Reshaping a nanobody against a nucleotidyltransferase domain

The target is a polymerase beta nucleotidyltransferase domain-containing protein from Ignavibacteria, and the sequence used here may be just one domain of it. The binding site spans helices, a strand and nearby loops, mixing hydrophobic patches with charged side chains.

Target sequence: MLSKELKSEIKKRLLAKFDLEKIILFGSQARGTANWKSDVDLLLIGDVKYDRFRMMTDALRSLGRMKYAFDVIILTSDEFEEDKYIPGTIARYAFKEGKVIYEK

Starting nanobody (VHH): QVQLQESGGGLVQAGGSLRLSCAASGRSISRYDIGWYRQAPGKERELVATITTSGGTNYADSVRGRFTIARDNAKNTVYLQMNSLNPEDTAVYYCNALNIRGPGGDWGNYWGQGTQVTVSS

A model of the two together, with the target as the first chain:
Amino acid sequence: MLSKELKSEIKKRLLAKFDLEKIILFGSQARGTANWKSDVDLLLIGDVKYDRFRMMTDALRSLGRMKYAFDVIILTSDEFEEDKYIPGTIARYAFKEGKVIYEK
Amino acid sequence: QVQLQESGGGLVQAGGSLRLSCAASGRSISRYDIGWYRQAPGKERELVATITTSGGTNYADSVRGRFTIARDNAKNTVYLQMNSLNPEDTAVYYCNALNIRGPGGDWGNYWGQGTQVTVSS
């Protein structure tokens, strides 16, 4: 499972760079099936001020010296709310199985 | 899931041109926004050019006017045309396919293995 210290560090780094409404941990880390090689999957919910590739790149850089592989996807609040009940979307997957590690 | 393979890199003299290809398999490339990144030795990976599923493009300031990204959904490929190359363009170039919504379970971002571009003076 993801430690309290790791969750706090993720929050510090991302909130220093982005004005986020929510951060959701999902995937194997959220399900409790992670091993030491597993990615840390994060869904960031907030305003998309410029293109998402640049935001994803900036997010990965802010997490770059941690000893984990991160995968980051960014949605607006409207996109998350539209999709969270739709099968096959990342929003539904994160909503159903994810753990909120930050909420404004 | 989509698999990406870059090609078209190589050695070129300053002032020359190369065209990189990002060929997709497993899924139609039309489902993804595509980004080209590059990483020079000792430097962080940087975003170079993007093309959305609707055809909108964006470029880093360092390549604007010299590089052109284009999508060919019929060939399941995205291209990066690189003109007026200079030694500072030397890097491994990677493509990334991004689907952020993912109806049908296809959300995520996917990376190719990269292709080396070397520009000699």

Numbering is sequential along each chain, with no antibody scheme. At the start, the nanobody's framework and its loops CDR1, CDR2 and CDR3 gather around target Phe53. CDR3 also reaches the target's strand around Ile73, an acidic patch around Asp83 and a loop around Gly88.

All structures and changes in binding described here are computed, not measured. Each candidate is made from the working design, the best so far, and compared with it.

Problem: Asp33 in CDR1 rests against target Phe53. What does removing its charge with Asp33Asn do?

Solution: Computed binding goes down, and Asp33 stays. The candidate has no reliable pose, so the contacts cannot explain the preference.

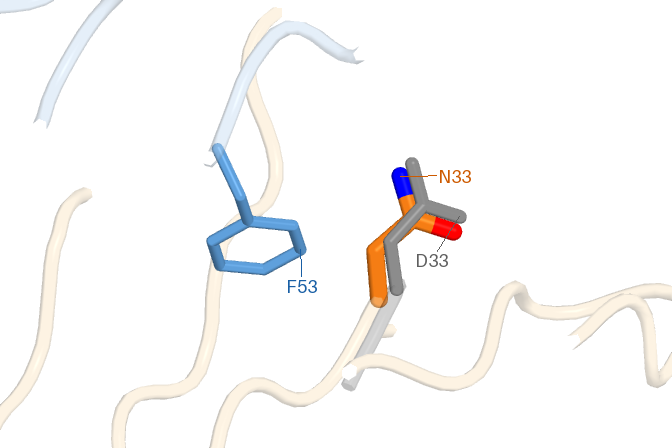
Asp33Asn beside target Phe53, with the old side chain gray, the new one orange and the target's residues blue. The close-ups each come from a single predicted structure, whose polar contacts are dashed; the text follows the consensus of the predictions, so the two can differ.

Problem: Ser54 in CDR2 has no lasting target contact, while Ile100 in CDR3 lies against target Arg52, Ile73 and Leu75. How do Ser54Gly and Ile100Tyr fare together?

Solution: The modelled interaction gets stronger, and both join the working design. Binder Gly54 remains without a steady partner, and Tyr100 packs against target Arg52 and Leu75. An aromatic face may suit the arginine's flat charged group, though this pairing cannot separate the substitutions' effects.

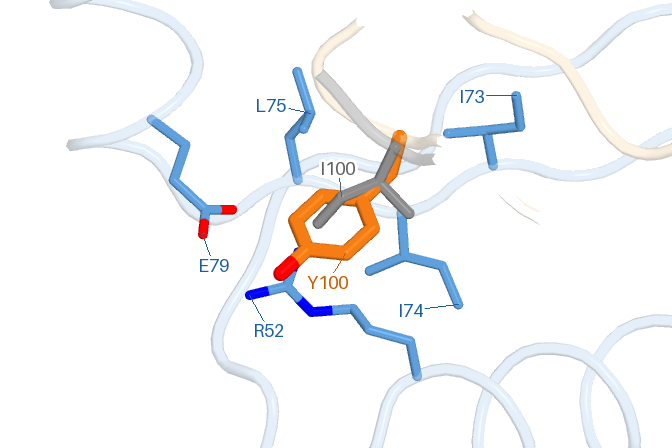
Ile100Tyr among target Arg52, Ile73, Leu75 and Glu79.

Problem: Ile34 in CDR1 grazes target Phe53, and Leu98 in CDR3 packs against it. What follows from Ile34Thr with Leu98Ser?

Solution: This candidate is predicted to bind much more weakly and is dropped. No clear pose emerges, but smaller, polar side chains plausibly weaken the hydrophobic seat for that ring.

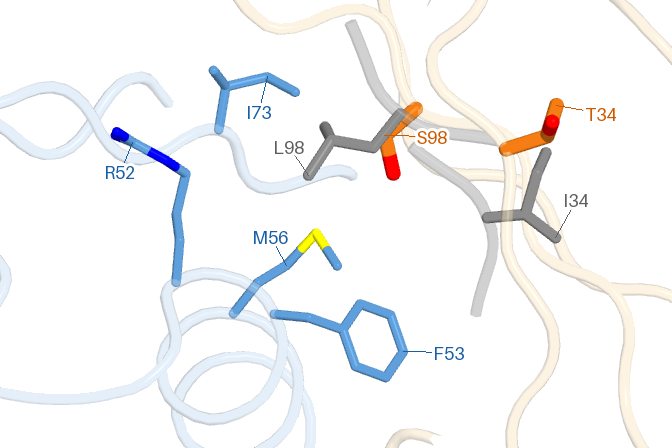
Leu98Ser and Ile34Thr near target Phe53, Met56 and Ile73.

Problem: Next to binder Leu98 and its contact with target Phe53, Asn99 brushes target Ile73. What about Leu98Pro with Asn99Thr?

Solution: The calculation strongly disfavors the pair, so neither is kept. The pose is uncertain. Proline may both remove leucine's packing and distort the base of CDR3.

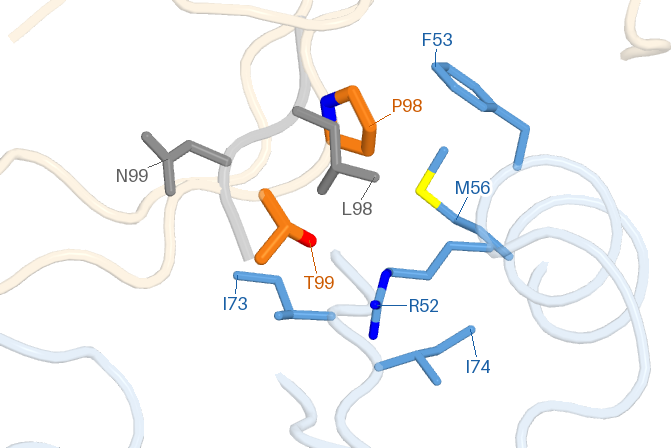
Leu98Pro and Asn99Thr with target Phe53, Met56 and Ile73.

Problem: Leu98Phe puts an aromatic ring where leucine meets target Phe53, and Gly102Tyr adds another where CDR3 skims target Gly88 and Thr89. How does the interface respond?

Solution: Computed binding falls sharply, and the working design stands. The candidate cannot be placed with confidence. Phenylalanine is still hydrophobic, so shape may matter at 98, or the tyrosine may be responsible.

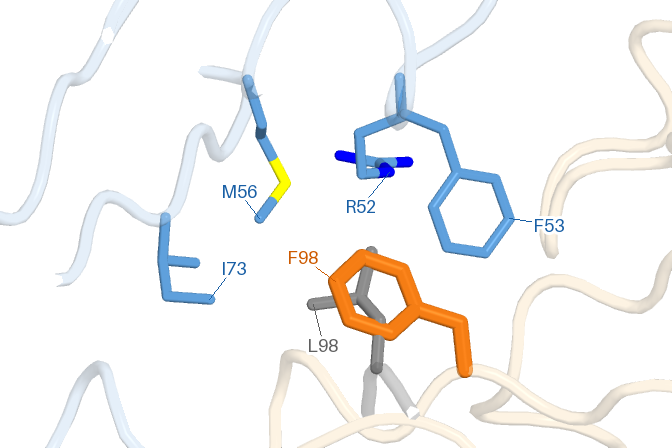
Leu98Phe near target Arg52, Phe53, Met56 and Ile73.

Problem: In CDR3, Trp107 nestles among target Phe26, Thr89, Ile90 and Tyr93, while Asn109 touches target Met56 and hydrogen-bonds to the backbone of target Val72. What do Trp107Ile and Asn109Pro do?

Solution: The modelled interaction gets much weaker, and both are discarded. There is no dependable pose to inspect, but isoleucine lacks tryptophan's broad surface and proline cannot donate a hydrogen bond. Either loss could matter.

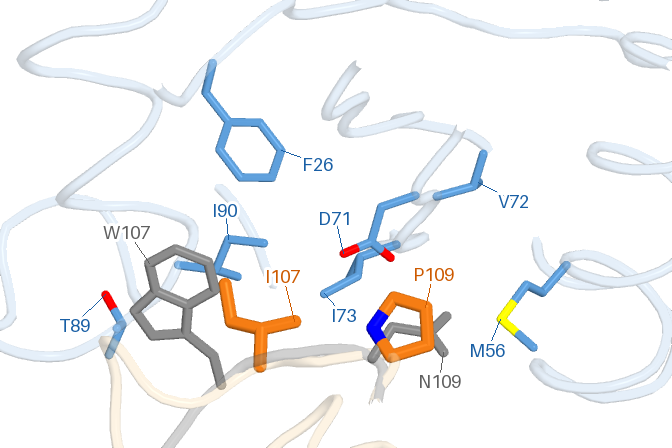
Trp107Ile and Asn109Pro laid onto the earlier design's pose, with target Phe26, Met56, Val72, Thr89 and Ile90.

Problem: Asn58 in CDR2 just reaches target Asp51, and Gly105 in CDR3 shares a backbone hydrogen bond with target Gly88. What comes of Asn58Ser with Gly105Trp?

Solution: The candidate is predicted to bind more tightly and becomes the working design. Binder Ser58 remains a marginal contact, while Trp105 keeps the backbone bond and lays its ring against target Gly88 and Tyr93. That added packing is a plausible reason, although a contribution from the serine cannot be excluded.

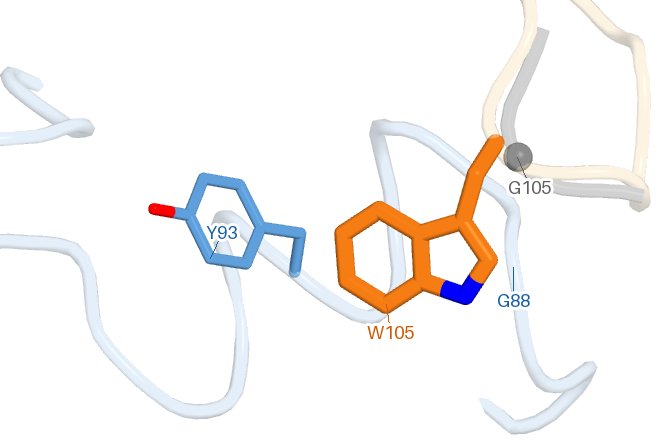
Gly105Trp beside target Gly88 and Tyr93.

Problem: Binder Tyr100 lies against target Arg52 and Leu75. What happens when Tyr100Glu places a negative charge there?

Solution: Computed binding drops steeply, so tyrosine stays. Glu100 forms a salt bridge with target Arg52 and touches target Ile73, but loses target Leu75. The charge pair probably cannot repay the lost ring and the cost of stripping water from a carboxylate beside hydrophobic residues.

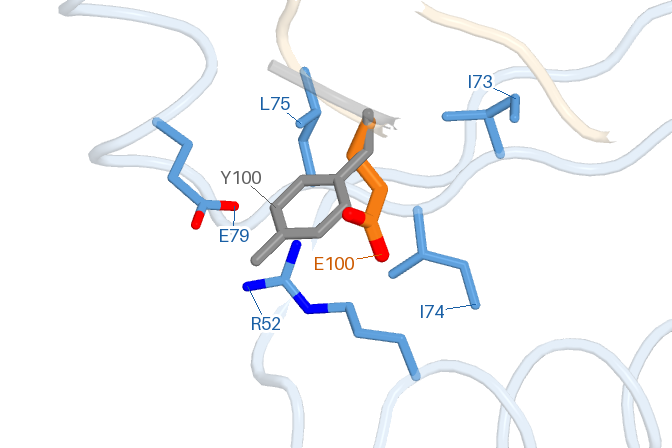
Tyr100Glu among target Arg52, Ile73, Leu75 and Glu79.

Problem: Pro103 in CDR3 lightly touches the target loop from Ile86 to Thr89, and Trp107 sits against target Phe26, Thr89, Ile90 and Tyr93, also bonding to the target's Gly88 backbone. How do Pro103Tyr and Trp107Gln fare?

Solution: They are strongly disfavored by the calculation and left behind. Tyr103 finds no steady partner. Gln107 retains target Thr89 and Ile90 and bonds to the latter's backbone, but loses the aromatic contacts. Binder Trp105 also loses its backbone bond and its packing on target Tyr93, suggesting that this stretch of CDR3 works as a unit.

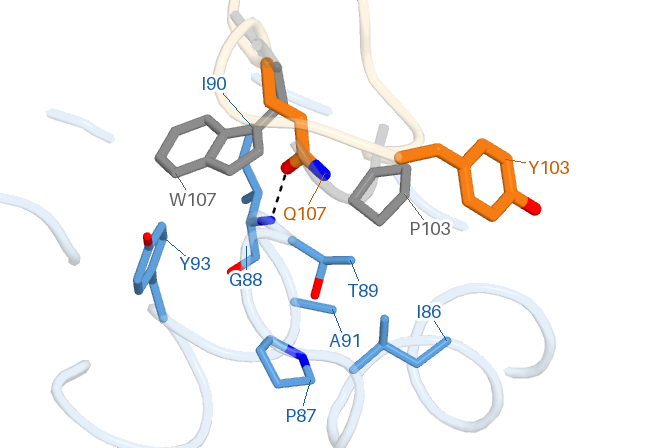
Trp107Gln and Pro103Tyr along target Ile86 to Ala91 and Tyr93.

Problem: Binder Tyr100 covers target Arg52 and Leu75, and Trp105 covers target Gly88 and Tyr93. What is the effect of Tyr100Ile with Trp105Phe?

Solution: Much weaker binding is predicted, and neither is adopted. Ile100 regains target Ile73, while Phe105 keeps its contacts with target Gly88 but misses target Tyr93. Binder Asn109 also loses its bond to target Val72. The larger aromatics seem to fit better, though their separate contributions are unknown.

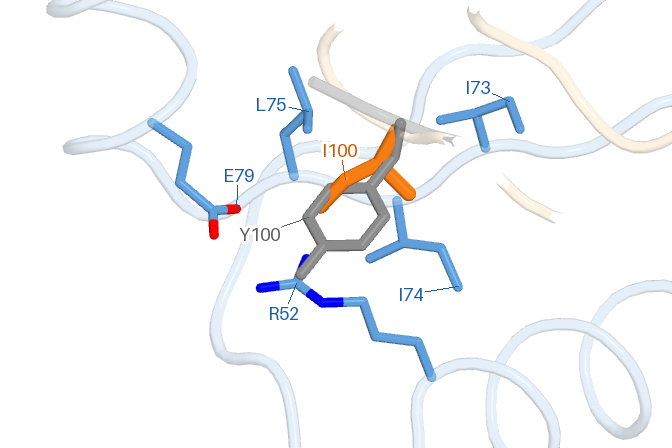
Tyr100Ile with target Arg52, Ile73 and Leu75.

Problem: In the working design, Asn99 of CDR3 now has no persistent target contact. Does Asn99Arg make a difference?

Solution: Computed binding goes up, and the substitution is carried forward. Arg99 only grazes target Ile73, but the backbones of binder Gly102 and Gly104 gain hydrogen bonds to target Asp83 and Gly88, respectively. Framework Leu47 loses contact with target Arg54. The benefit looks indirect, perhaps through a shift in loop shape.

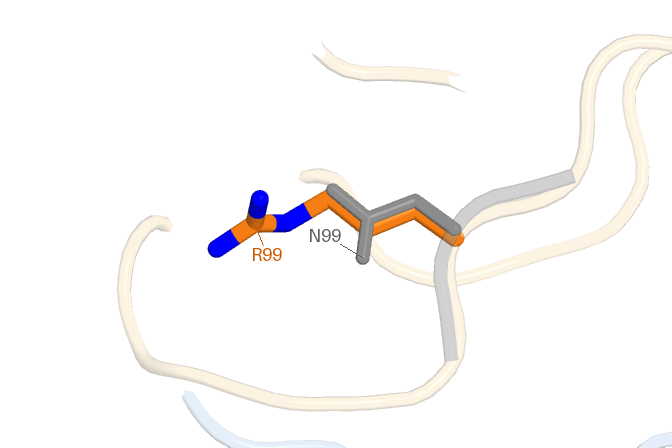
Asn99Arg, with no target residue close enough to draw.

Problem: Binder Trp105 now packs against target Gly88 and bonds to it backbone to backbone. What does Trp105Pro change?

Solution: The modelled interaction gets weaker, so tryptophan remains. Pro105 makes no steady contact, as might be expected without the large ring or a backbone NH. Binder Gly102 loses its bond to target Asp83, and Trp107 leaves target Phe26. A new hydrogen bond from binder Tyr100 to target Arg52 apparently does not compensate.

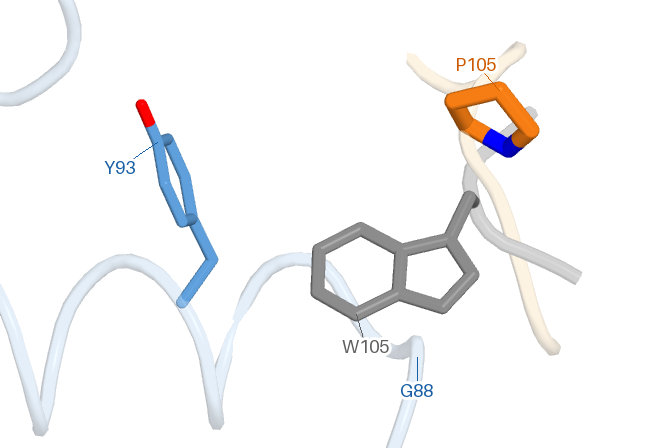
Trp105Pro beside target Gly88 and Tyr93.

Problem: The backbone of binder Gly102 hydrogen-bonds to target Asp83. What happens when Gly102Gln adds a side chain?

Solution: The candidate is predicted to bind far more weakly and is set aside. Gln102 loses the bond and merely brushes target Gly88 and Thr89, while binder Arg101 stops packing against target Asp83. The loop probably depends on glycine's small size or unusual backbone freedom.

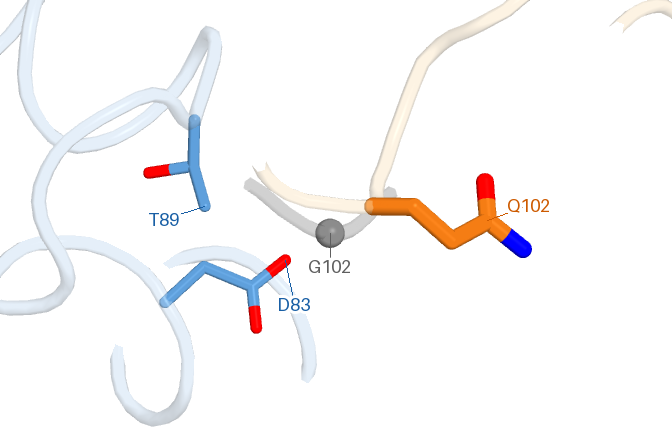
Gly102Gln near target Asp83 and Thr89.

Problem: Gly56 in CDR2 makes no consistent contact with the target. How does Gly56Ser fare?

Solution: It is favored by the calculation and enters the working design. Ser56 has no steady partner either, but framework Leu47 regains target Arg54. Serine may subtly adjust CDR2, though its own contacts offer no explanation.

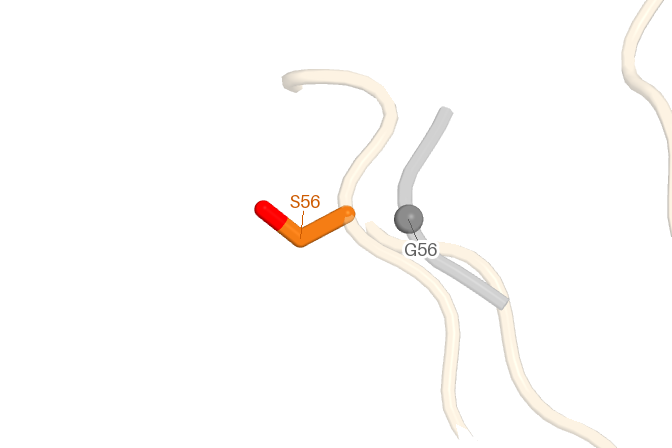
Gly56Ser, with no target residue near enough to show.

Problem: Asn96 in CDR3 packs against target Phe53, and binder Gly102 bonds to target Asp83. What do Asn96Phe and Gly102Ala do together?

Solution: Computed binding goes down a long way, and the pair is rejected. Phe96 adds contact with target Met56, but Ala102 loses the backbone bond. Framework Tyr37 and Leu47 lose their packing on target Phe53 and Arg54, respectively, and framework Arg45 loses its bond to target Arg61. The new ring may displace the framework, or losing glycine may be enough.

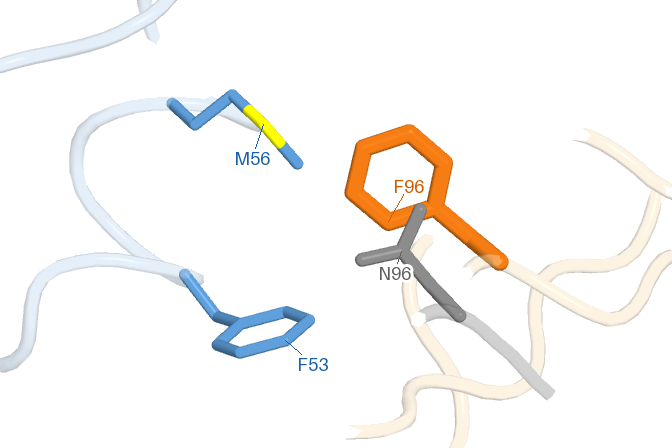
Asn96Phe beside target Phe53 and Met56.

Problem: Binder Ile34 makes only glancing contact with target Phe53. What does Ile34Thr do on its own?

Solution: Weaker binding is predicted, and isoleucine is retained. Thr34 still grazes the ring, but binder Asn96 no longer packs against it. Isoleucine may support neighbouring residues that make the direct contacts.

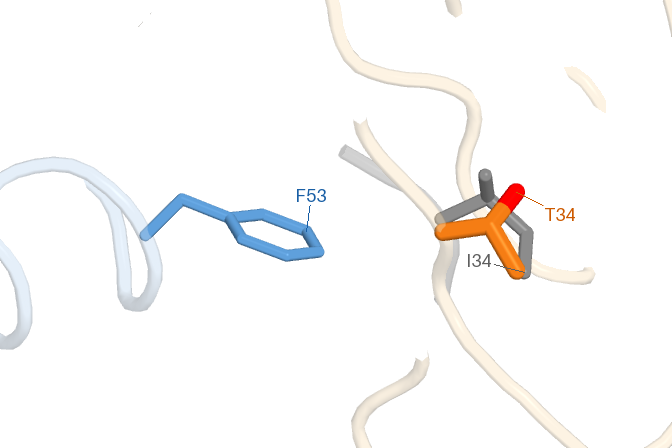
Ile34Thr near target Phe53.

Problem: Binder Tyr100 meets target Arg52 and Leu75, close to the bond between Gly102 and target Asp83. What results from Tyr100Asn with Gly102Phe?

Solution: The modelled interaction becomes far weaker, leaving the working design unchanged. No trustworthy pose is found. The result fits earlier candidates that lose either the tyrosine or the glycine, without showing which loss dominates.

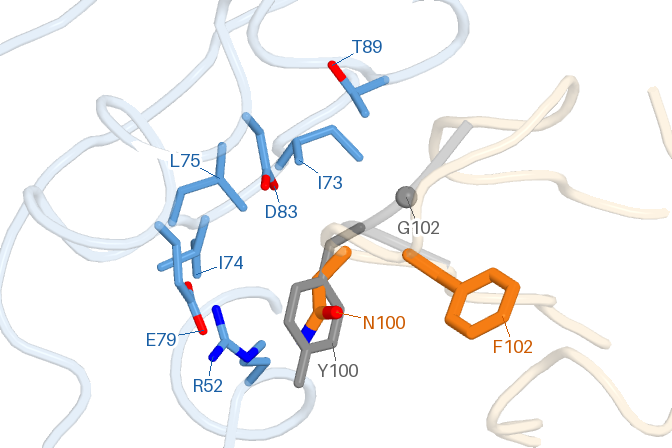
Tyr100Asn and Gly102Phe with target Arg52, Leu75, Asp83 and Thr89.

The best design overall carries Ser54Gly, Gly56Ser, Asn58Ser, Asn99Arg, Ile100Tyr and Gly105Trp. It is predicted to bind much more tightly than the starting nanobody, and its interface is modelled with confidence.

Final sequence: QVQLQESGGGLVQAGGSLRLSCAASGRSISRYDIGWYRQAPGKERELVATITTGGSTSYADSVRGRFTIARDNAKNTVYLQMNSLNPEDTAVYYCNALRYRGPGWDWGNYWGQGTQVTVSS

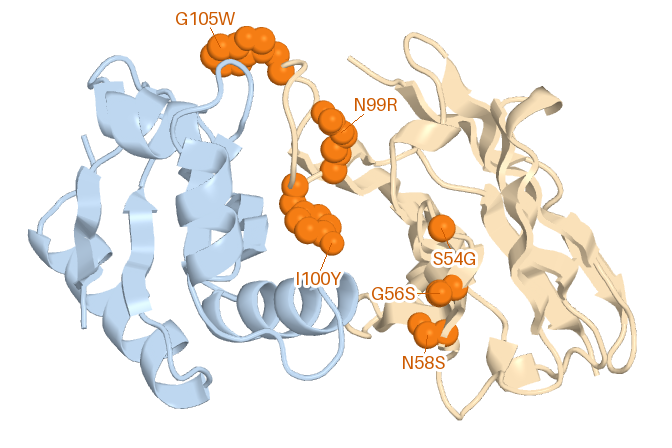
The whole final complex, with the target pale blue, the binder pale orange and side chains that differ from the start as orange spheres.

The predictions favor a close-fitting seat for target Phe53, formed by binder Asp33, Tyr37, Leu47, Thr50, Asn96 and Leu98, with Ile34 in apparent support. Complementary charges flank it: binder Glu44 pairs with target Arg61, and binder Arg101 with target Glu79, Glu82 and Asp83, although no candidate changes either binder residue.

Along CDR3, the calculation prefers large aromatics at particular positions: Tyr100 against target Arg52 and Leu75, Trp105 against target Gly88 and Tyr93, and Trp107 among target Phe26, Thr89, Ile90 and Tyr93. It favors glycine at 102, whose backbone bonds to target Asp83. The backbones of binder residues 104 and 105 bond to target Gly88, and polar Asn109 bonds to the target's strand. Binder Arg99 and Ser56 appear to help indirectly.

The predictions argue against a side chain at binder position 102, proline at 105, asparagine at 33, threonine at 34, and trading the ring at 100 for a salt bridge. Replacing Leu98 or Trp107 also looks risky, though that evidence comes only from paired substitutions.